User: A lysine between two methionines, the usual attachment point for biotin, marks this site on the biotin carboxyl carrier protein subunit of a bacterial acetyl-CoA carboxylase.

Target sequence: MRHEIKAEMSGTVWKLLVKVGDSVTTGQEVIILESMKMEVPIESPCAGTVREILSEPEQFVDEGVTLIIVESTD

Starting nanobody: EVQLVESGGGLVQPGGSLRLSCAASGGTRRNFPMGWFRQAPGKEREFVAAILMRRGYTAYADSVKGRFTISADNSKNTAYLQMNSLKPEDTAVYYCAKERSGGGLDWGQGTLVTVSS

Modelled complex:
Amino acid sequence: MRHEIKAEMSGTVWKLLVKVGDSVTTGQEVIILESMKMEVPIESPCAGTVREILSEPEQFVDEGVTLIIVESTD
Amino acid sequence: EVQLVESGGGLVQPGGSLRLSCAASGGTRRNFPMGWFRQAPGKEREFVAAILMRRGYTAYADSVKGRFTISADNSKNTAYLQMNSLKPEDTAVYYCAKERSGGGLDWGQGTLVTVSS
């Protein structure tokens, strides 16, 4: 089942912590967003495999934009 | 339309305290960066403090760390800046700011803080 990991706030992608093919667990930090000097981690909502990364460092993203797609075994 | 309404500025003696408030209205976003900048006469506007509403992540300029505390009341969409141990160099117009969709900041009207004997 495909799950979209979305930006929880607007900001700039500071770091990507995973790559396509990586396994992730629920609550694992996958991206760090930055705004007004705050570094905010975005977590995976599920366990699974990273299938797509739709964002890159230094990219501005709005709240709600899909950043990463994870495929779960469910 | 998003509006930012600031309050709490005034005249205070060195060593005193003030609490600024900034209420955000008109937006639909739940989790947004909000903060304070200030501009003293003849100087550029500078960052003071920021908070991510609902998540409580914060950041402070080095010049205010330990003296200023930013906080939020999410039920009122309001950020507060508690300013303690005020110094004459804290004298400035303080602007509330909110990150907007597409990048950039929405600004409040400003509230004057004067720290003087």
């Amino acid at each position: 089942m495909r799950h979209e990991i979305k930006a929880e706030m607007s900001g700039t992608v500071w770091k990507l912590l995973v790559k396509v093919g990586d396994s992730v667990t629920t609550g694992q930090e996958v991206i760090i967003l930055e705004s007004m000097k705050m570094e905010v981690p975005i977590e995976s909502p599920c366990a699974g495999t990273v299938r797509e990364i739709l964002s890159e460092p230094e990219q501005f993203v709005d709240e709600g934009v899909t950043l990463i797609i994870v495929e779960s075994t469910d | 339309e998003v509006q930012l309404v600031e309050s709490g500025g005034g005249l205070v003696q060195p060593g005193g305290s003030l609490r600024l408030s900034c209420a955000a209205s008109g937006g639909t976003r739940r989790n947004f960066p909000m903060g304070w900048f200030r501009q003293a006469p003849g100087k550029e506007r500078e960052f003071v403090a920021a908070i991510l509403m609902r998540r409580g992540y914060t950041a402070y300029a080095d010049s205010v760390k330990g003296r200023f505390t930013i906080s939020a009341d999410n039920s009122k969409n309001t950020a507060y800046l508690q300013m303690n141990s005020l110094k004459p160099e804290d004298t400035a117009v303080y602007y509330c700011a909110k990150e907007r969709s597409g990048g950039g900041l929405d600004w409040g009207q400003g509230t004057l803080v004067t720290v003087s004997s």

How do the two meet?

Advisor: All structures and outcomes here are computed predictions, with nothing measured experimentally. Numbering runs sequentially along each chain, without an antibody scheme.

That lysine is the target's K37, flanked by M36 and M38. The binder surrounds this stretch with P33 in CDR1, F47 in the framework, A50, L52 and A59 in CDR2, and L105 in CDR3. The target's acidic E8, D62 and E63 provide polar contacts.

User: The binder's L105 rests against target M36. Does L105F compromise recognition of the target?

Advisor: No, predicted recognition is essentially unaffected. Phenylalanine keeps the M36 contact, apparently doing the same hydrophobic job, and the backbone of binder N31 gains a hydrogen bond to target E63. The mutation is not kept.

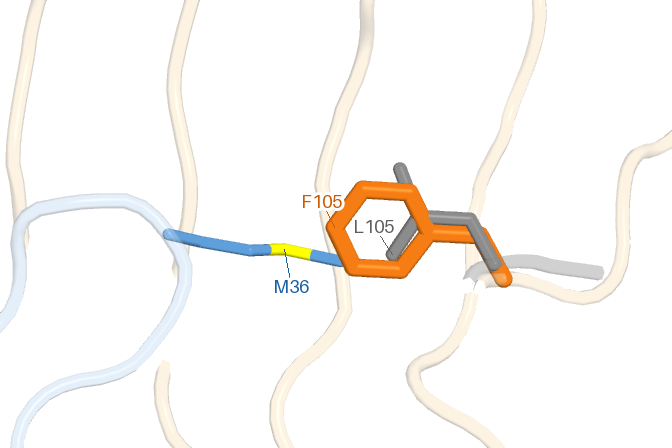
L105F beside target M36, with the old side chain gray, the new one orange and the target blue. Here and below, any dashes link polar atoms that lie close in one sampled model; the text goes by what most predictions agree on, which may be fewer bonds.

User: Binder P33 touches target S35 and M38, while E99 in CDR3 touches S10 and hydrogen-bonds to S35. With the change at 105 included again, state whether P33V/E99V/L105F is favourable or unfavourable for binding.

Advisor: Favourable, as modelled, and this mutant becomes the best design so far. V33 contacts target M9, S35, M36 and M38, and V99 contacts S10 and M36. Binder F105 and F37 also meet M36. A more hydrophobic pocket around that methionine probably helps, though no single mutation can take the credit.

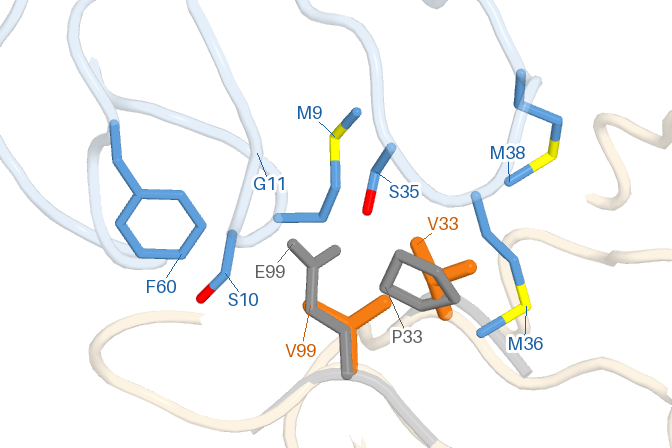
P33V/E99V among target residues including M9, S10, S35, M36 and M38.

User: In CDR3, the G102 backbone hydrogen-bonds to target D62, and F105 lies against M36. Briefly: G102L/F105I and binding?

Advisor: Impairs it, in the prediction. L102 only grazes target S10, F60 and D62, and I105 hardly reaches M36. Binder positions 101 and 102 both lose their hydrogen bonds to D62, which a new bond from the S101 backbone to target S10 seemingly cannot offset.

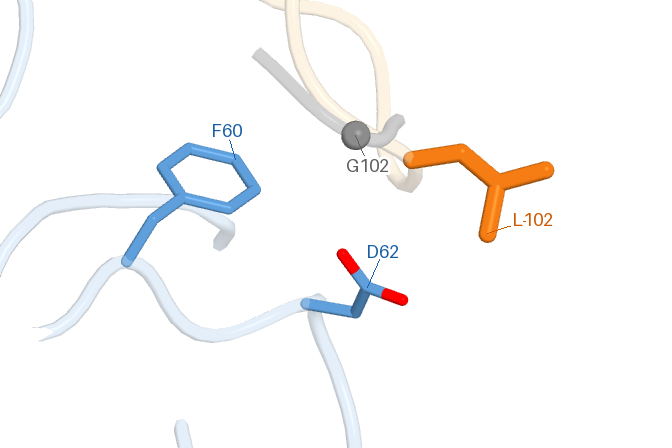
G102L with target F60 and D62.

User: Binder V99 contacts target S10 and M36, and G102 bonds to D62. What would you expect V99R/G102M to do to binding strength, if anything?

Advisor: Probably weaken it greatly. The mutant cannot be placed reliably on the target, so its contacts are unknown. A long, charged arginine may suit the M36 pocket poorly, and methionine may restrict the loop at 102.

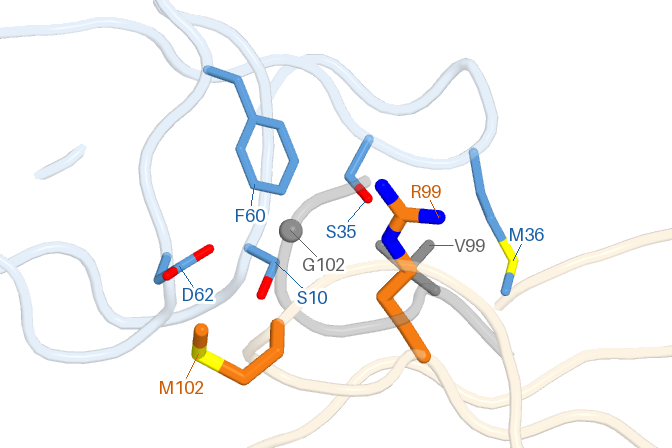
V99R/G102M with target S10, S35, M36, F60 and D62.

User: A50 in CDR2 sits against target M36. How does binding shift, if at all, with A50F?

Advisor: Predicted binding shifts sharply downward, and no dependable bound arrangement emerges. Alanine's methyl group likely occupies a space far too small for a ring.

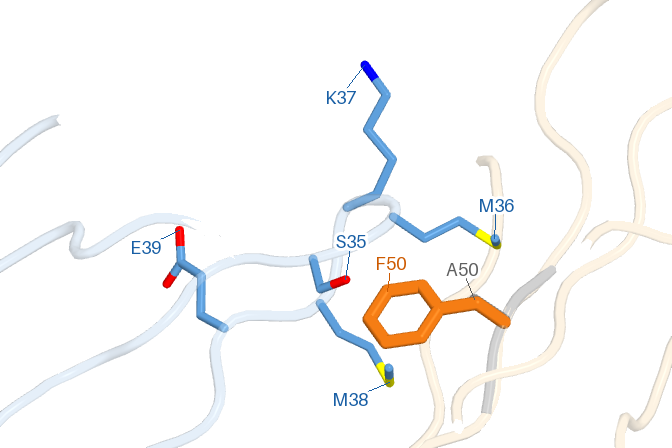
A50F laid onto the earlier design's pose, beside target S35 through E39.

User: In the best design so far, R30 in CDR1 leans on target E63. Does R30Y compromise recognition?

Advisor: No, computed recognition is about the same, and the mutation is not kept. Tyrosine only brushes E63, which suggests that the arginine's contact contributes little.

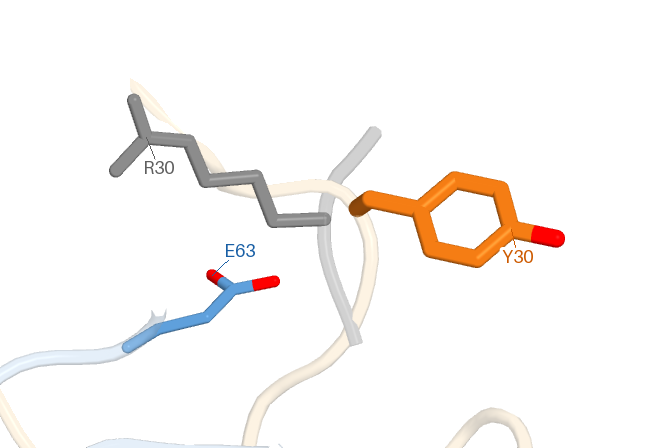
R30Y next to target E63.

User: Binder R30 touches target E63, and the G102 backbone bonds to D62. Is R30A/G102P favourable or unfavourable?

Advisor: Unfavourable, by prediction. A30 has no lasting contact, P102 just skims target F60, and binder N31 loses its hydrogen bonds to E8 and E63. Proline stiffens the backbone and lacks an amide hydrogen, which could explain the missing D62 bond, but either mutation may contribute.

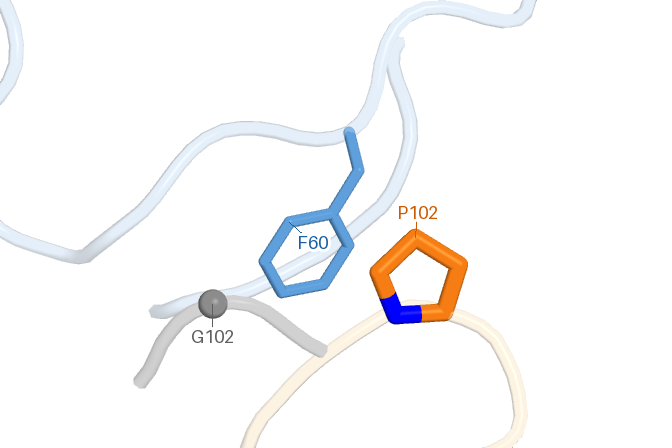
G102P near target F60, with the old binder laid onto the new pose.

User: In CDR2, I51 grazes target M38 and A59 sits against it, while CDR3's F105 meets M36. Briefly: I51F/A59Y/F105I and binding?

Advisor: Impairs it severely in the model, leaving no trustworthy placement. Two added rings may crowd CDR2 near M38, though their effects cannot be separated from the change at 105.

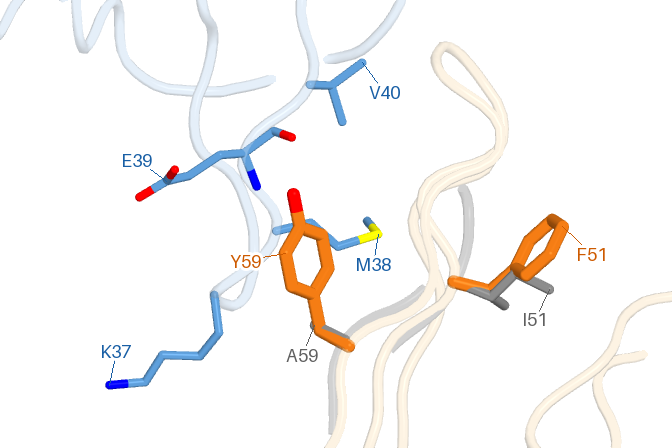
I51F/A59Y laid onto the earlier design's pose, near target K37 through V40.

User: Binder A50 touches target M36, and S101 in CDR3 hydrogen-bonds to D62. What would you expect from A50V/S101G?

Advisor: Probably much weaker binding. The complex is too uncertain to read contacts from. Branched valine may overfill the space at 50, while glycine removes the hydroxyl at 101 and may loosen the loop.

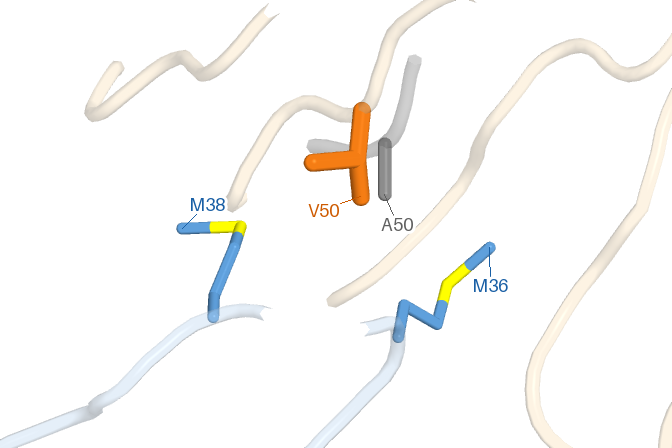
A50V with target M36 and M38.

User: In CDR1, R29 now has no stable target contact, and R30 touches target E63. Can you tell me how binding shifts with R29G/R30Y?

Advisor: It shifts upward in the prediction, making this the best design so far. The Y30 backbone hydrogen-bonds to E63 and G29 lightly touches it, although binder V33 loses target M9. Since R30Y alone looks neutral, R29G appears to matter, by itself or with the tyrosine. Glycine's flexibility may let the backbone settle against E63.

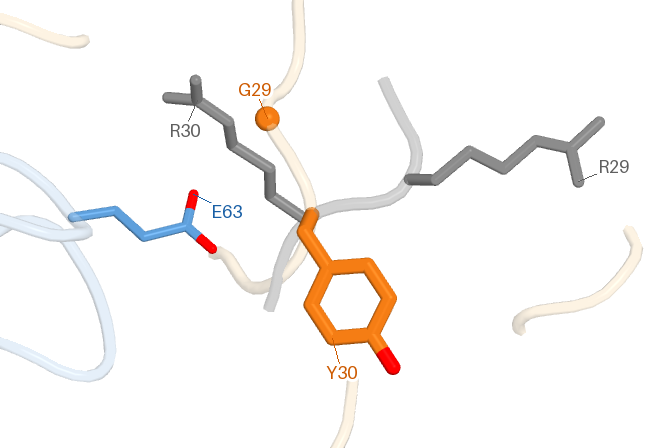
R29G/R30Y beside target E63.

User: R55 in CDR2 lies against target E8, forms a salt bridge with it, and hydrogen-bonds to the backbone of P41. Does R55G compromise recognition?

Advisor: No, predicted recognition improves, and R55G is carried forward. G55 makes no persistent contact, and binder N31 also loses its hydrogen bond to E8. The contacts do not explain this gain.

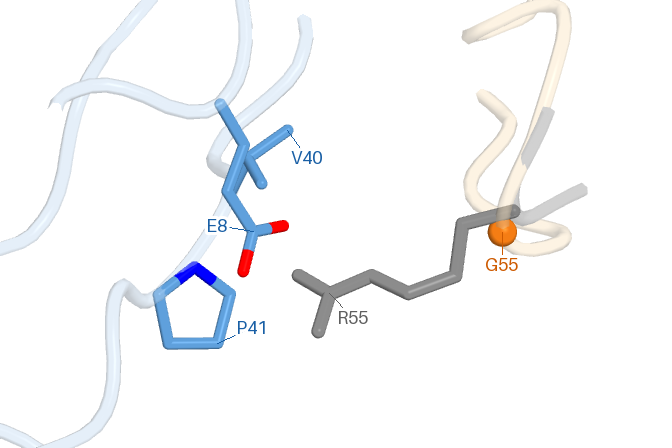
R55G with target E8, V40 and P41.

User: Binder G29 grazes target E63, A59 rests on M38, and R100 in CDR3 brushes S10 and F60. State whether G29D/A59L/R100F is favourable or unfavourable.

Advisor: Strongly unfavourable, as computed. D29 puts a negative charge near E63, and F100 scarcely touches F60. L59 reaches target K37 and M38, but binder V33 and L52 lose M38, and F47 loses M36. Charge repulsion and a disturbed fit around the methionines are both plausible causes.

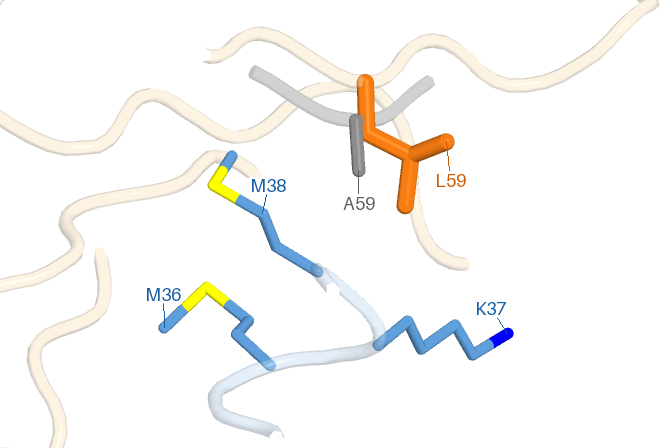
A59L beside target M36, K37 and M38.

User: Back to binder A50, against target M36. Briefly: A50S and binding?

Advisor: No appreciable effect is predicted, so alanine stays. Serine keeps the contact and adds a hydrogen bond to the M36 backbone. It seems small enough to fit, and the bond may only repay the cost of burying a hydroxyl.

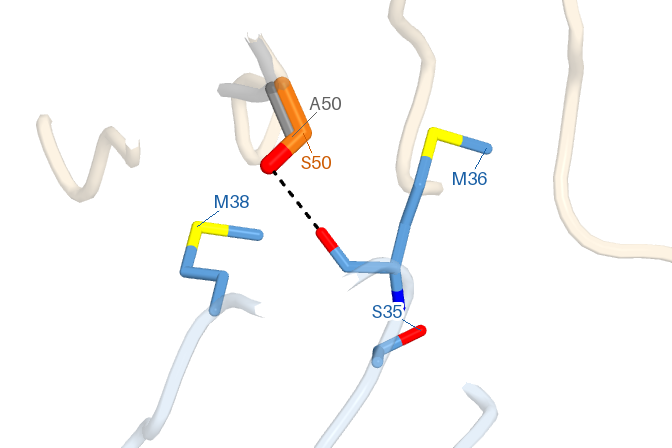
A50S with target S35, M36 and M38.

User: At that same contact with target M36, what would you expect A50L to do to binding strength?

Advisor: Probably weaken it greatly, with no credible docked structure. Alongside the phenylalanine, valine and serine mutants, this points to a size limit at 50 that added hydrophobicity cannot overcome.

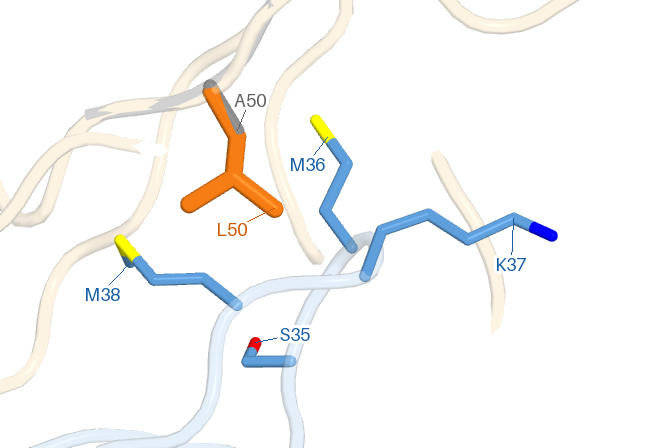
A50L laid onto the earlier design's pose, beside target S35 through M38.

User: Binder S101 hydrogen-bonds to target D62. How does binding shift, if at all, with S101N?

Advisor: It doesn't shift noticeably in the model, and serine stays. Asparagine rests against D62 and hydrogen-bonds to target S10 instead, apparently an even trade of polar contacts.

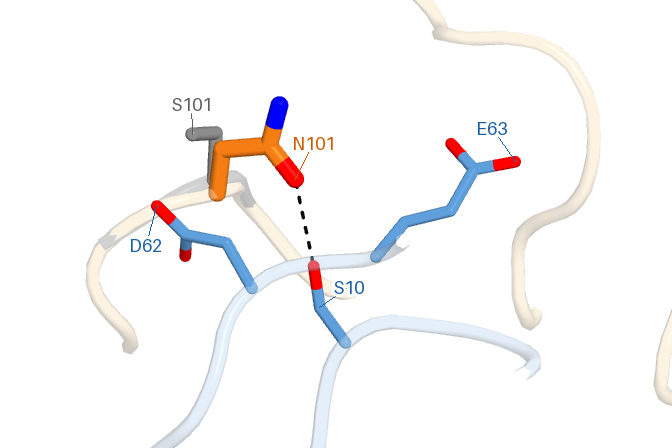
S101N with target S10, D62 and E63.

User: Binder V99 now touches target S10, M36 and F60. Does V99L compromise recognition?

Advisor: Yes, predicted recognition is badly compromised. Leucine keeps S10 and F60 but loses M36, and the backbone bond from binder Y30 to target E63 disappears. Both side chains are hydrophobic, so valine's shorter shape, branching close to the backbone, is likely what fits.

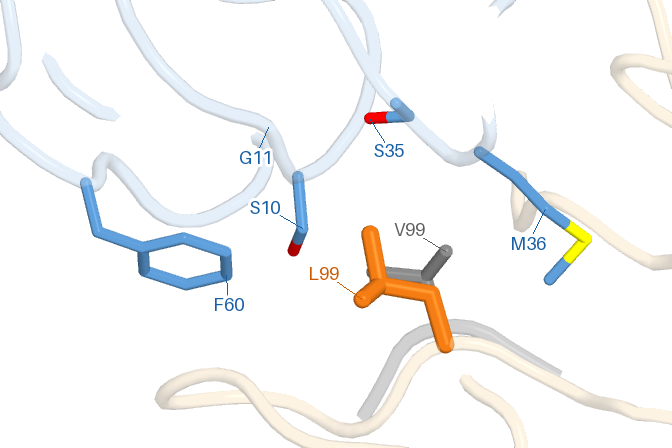
V99L among target S10, G11, S35, M36 and F60.

User: In CDR1, V33 contacts target S35, M36 and M38, while the binder's M34 hardly touches M36. Is V33Y/M34I favourable or unfavourable?

Advisor: Very unfavourable, in the prediction. Y33 adds target M9 and V40 to those contacts, and I34 stays marginal. However, binder F47 loses target M36, and binder L52 loses M38. The ring may wedge its neighbours away from the methionines, although M34I could share the blame.

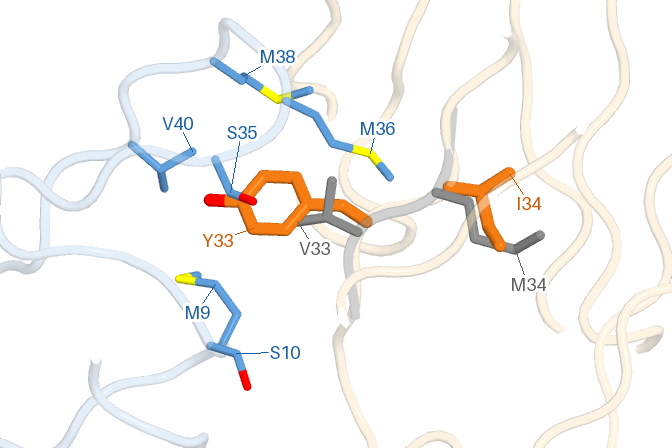
V33Y/M34I with target residues including M9, S35, M36, M38 and V40.

User: In CDR2, L52 covers target M9, M38 and V40, and Y57 covers M38, V40 and P41. Briefly: L52M/Y57M and binding?

Advisor: Impairs it, as modelled. M52 keeps leucine's partners, but M57 no longer reaches P41. Flexible methionines may match this patch less well than a branched chain and a flat ring, though neither change is tested alone.

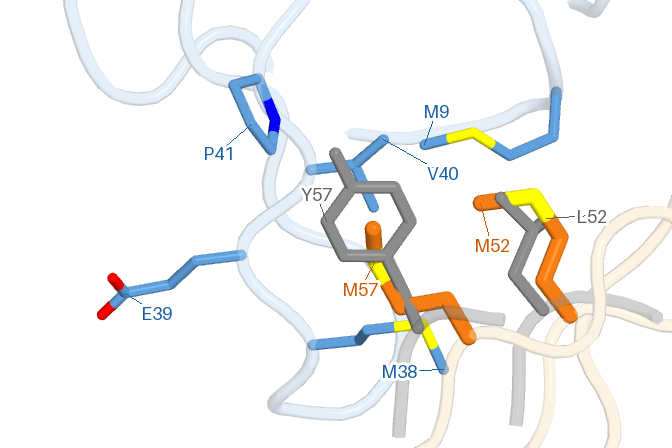
L52M/Y57M with target M9, M38, E39, V40 and P41.

User: Which design is best overall, and what does this target want from a binder?

Advisor: The best carries R29G/R30Y/P33V/R55G/E99V/L105F. Its predicted binding is far better than the starting nanobody's, with moderate confidence in the modelled interface.

Final sequence: EVQLVESGGGLVQPGGSLRLSCAASGGTGYNFVMGWFRQAPGKEREFVAAILMRGGYTAYADSVKGRFTISADNSKNTAYLQMNSLKPEDTAVYYCAKVRSGGGFDWGQGTLVTVSS

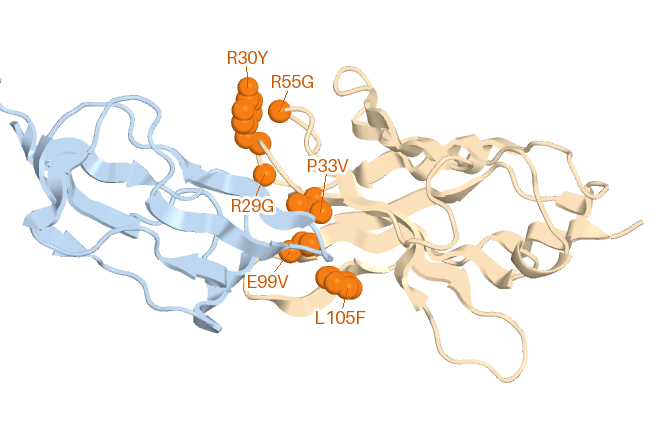
The final complex, with the target pale blue, the binder pale orange and side chains that differ from the start as orange spheres.

The predictions favour a close-fitting hydrophobic pocket around target M36, built from binder V33, F37, F47, A50, V99 and F105. Position 50 does best small, as alanine or serine, and valine is the preferred residue among those tried at 33 and 99. At 105, leucine and phenylalanine look equivalent in the starting design. Alongside, binder L52, Y57 and a small A59 cover the target strand from M38 to P41.

At the polar edge, the favoured designs use backbone hydrogen bonds, from binder Y30 and N31 to target E63 and from binder G102 to target D62. They have glycine at 29 and 55 and accept serine or asparagine at 101. A salt bridge to target E8 appears dispensable.

The predictions argue against bulk at 50 and longer side chains at 99. On the less direct evidence of combined mutations, they also discourage enlarging 33 or 59, replacing G102, putting methionines at 52 and 57, or placing an acidic residue near target E63.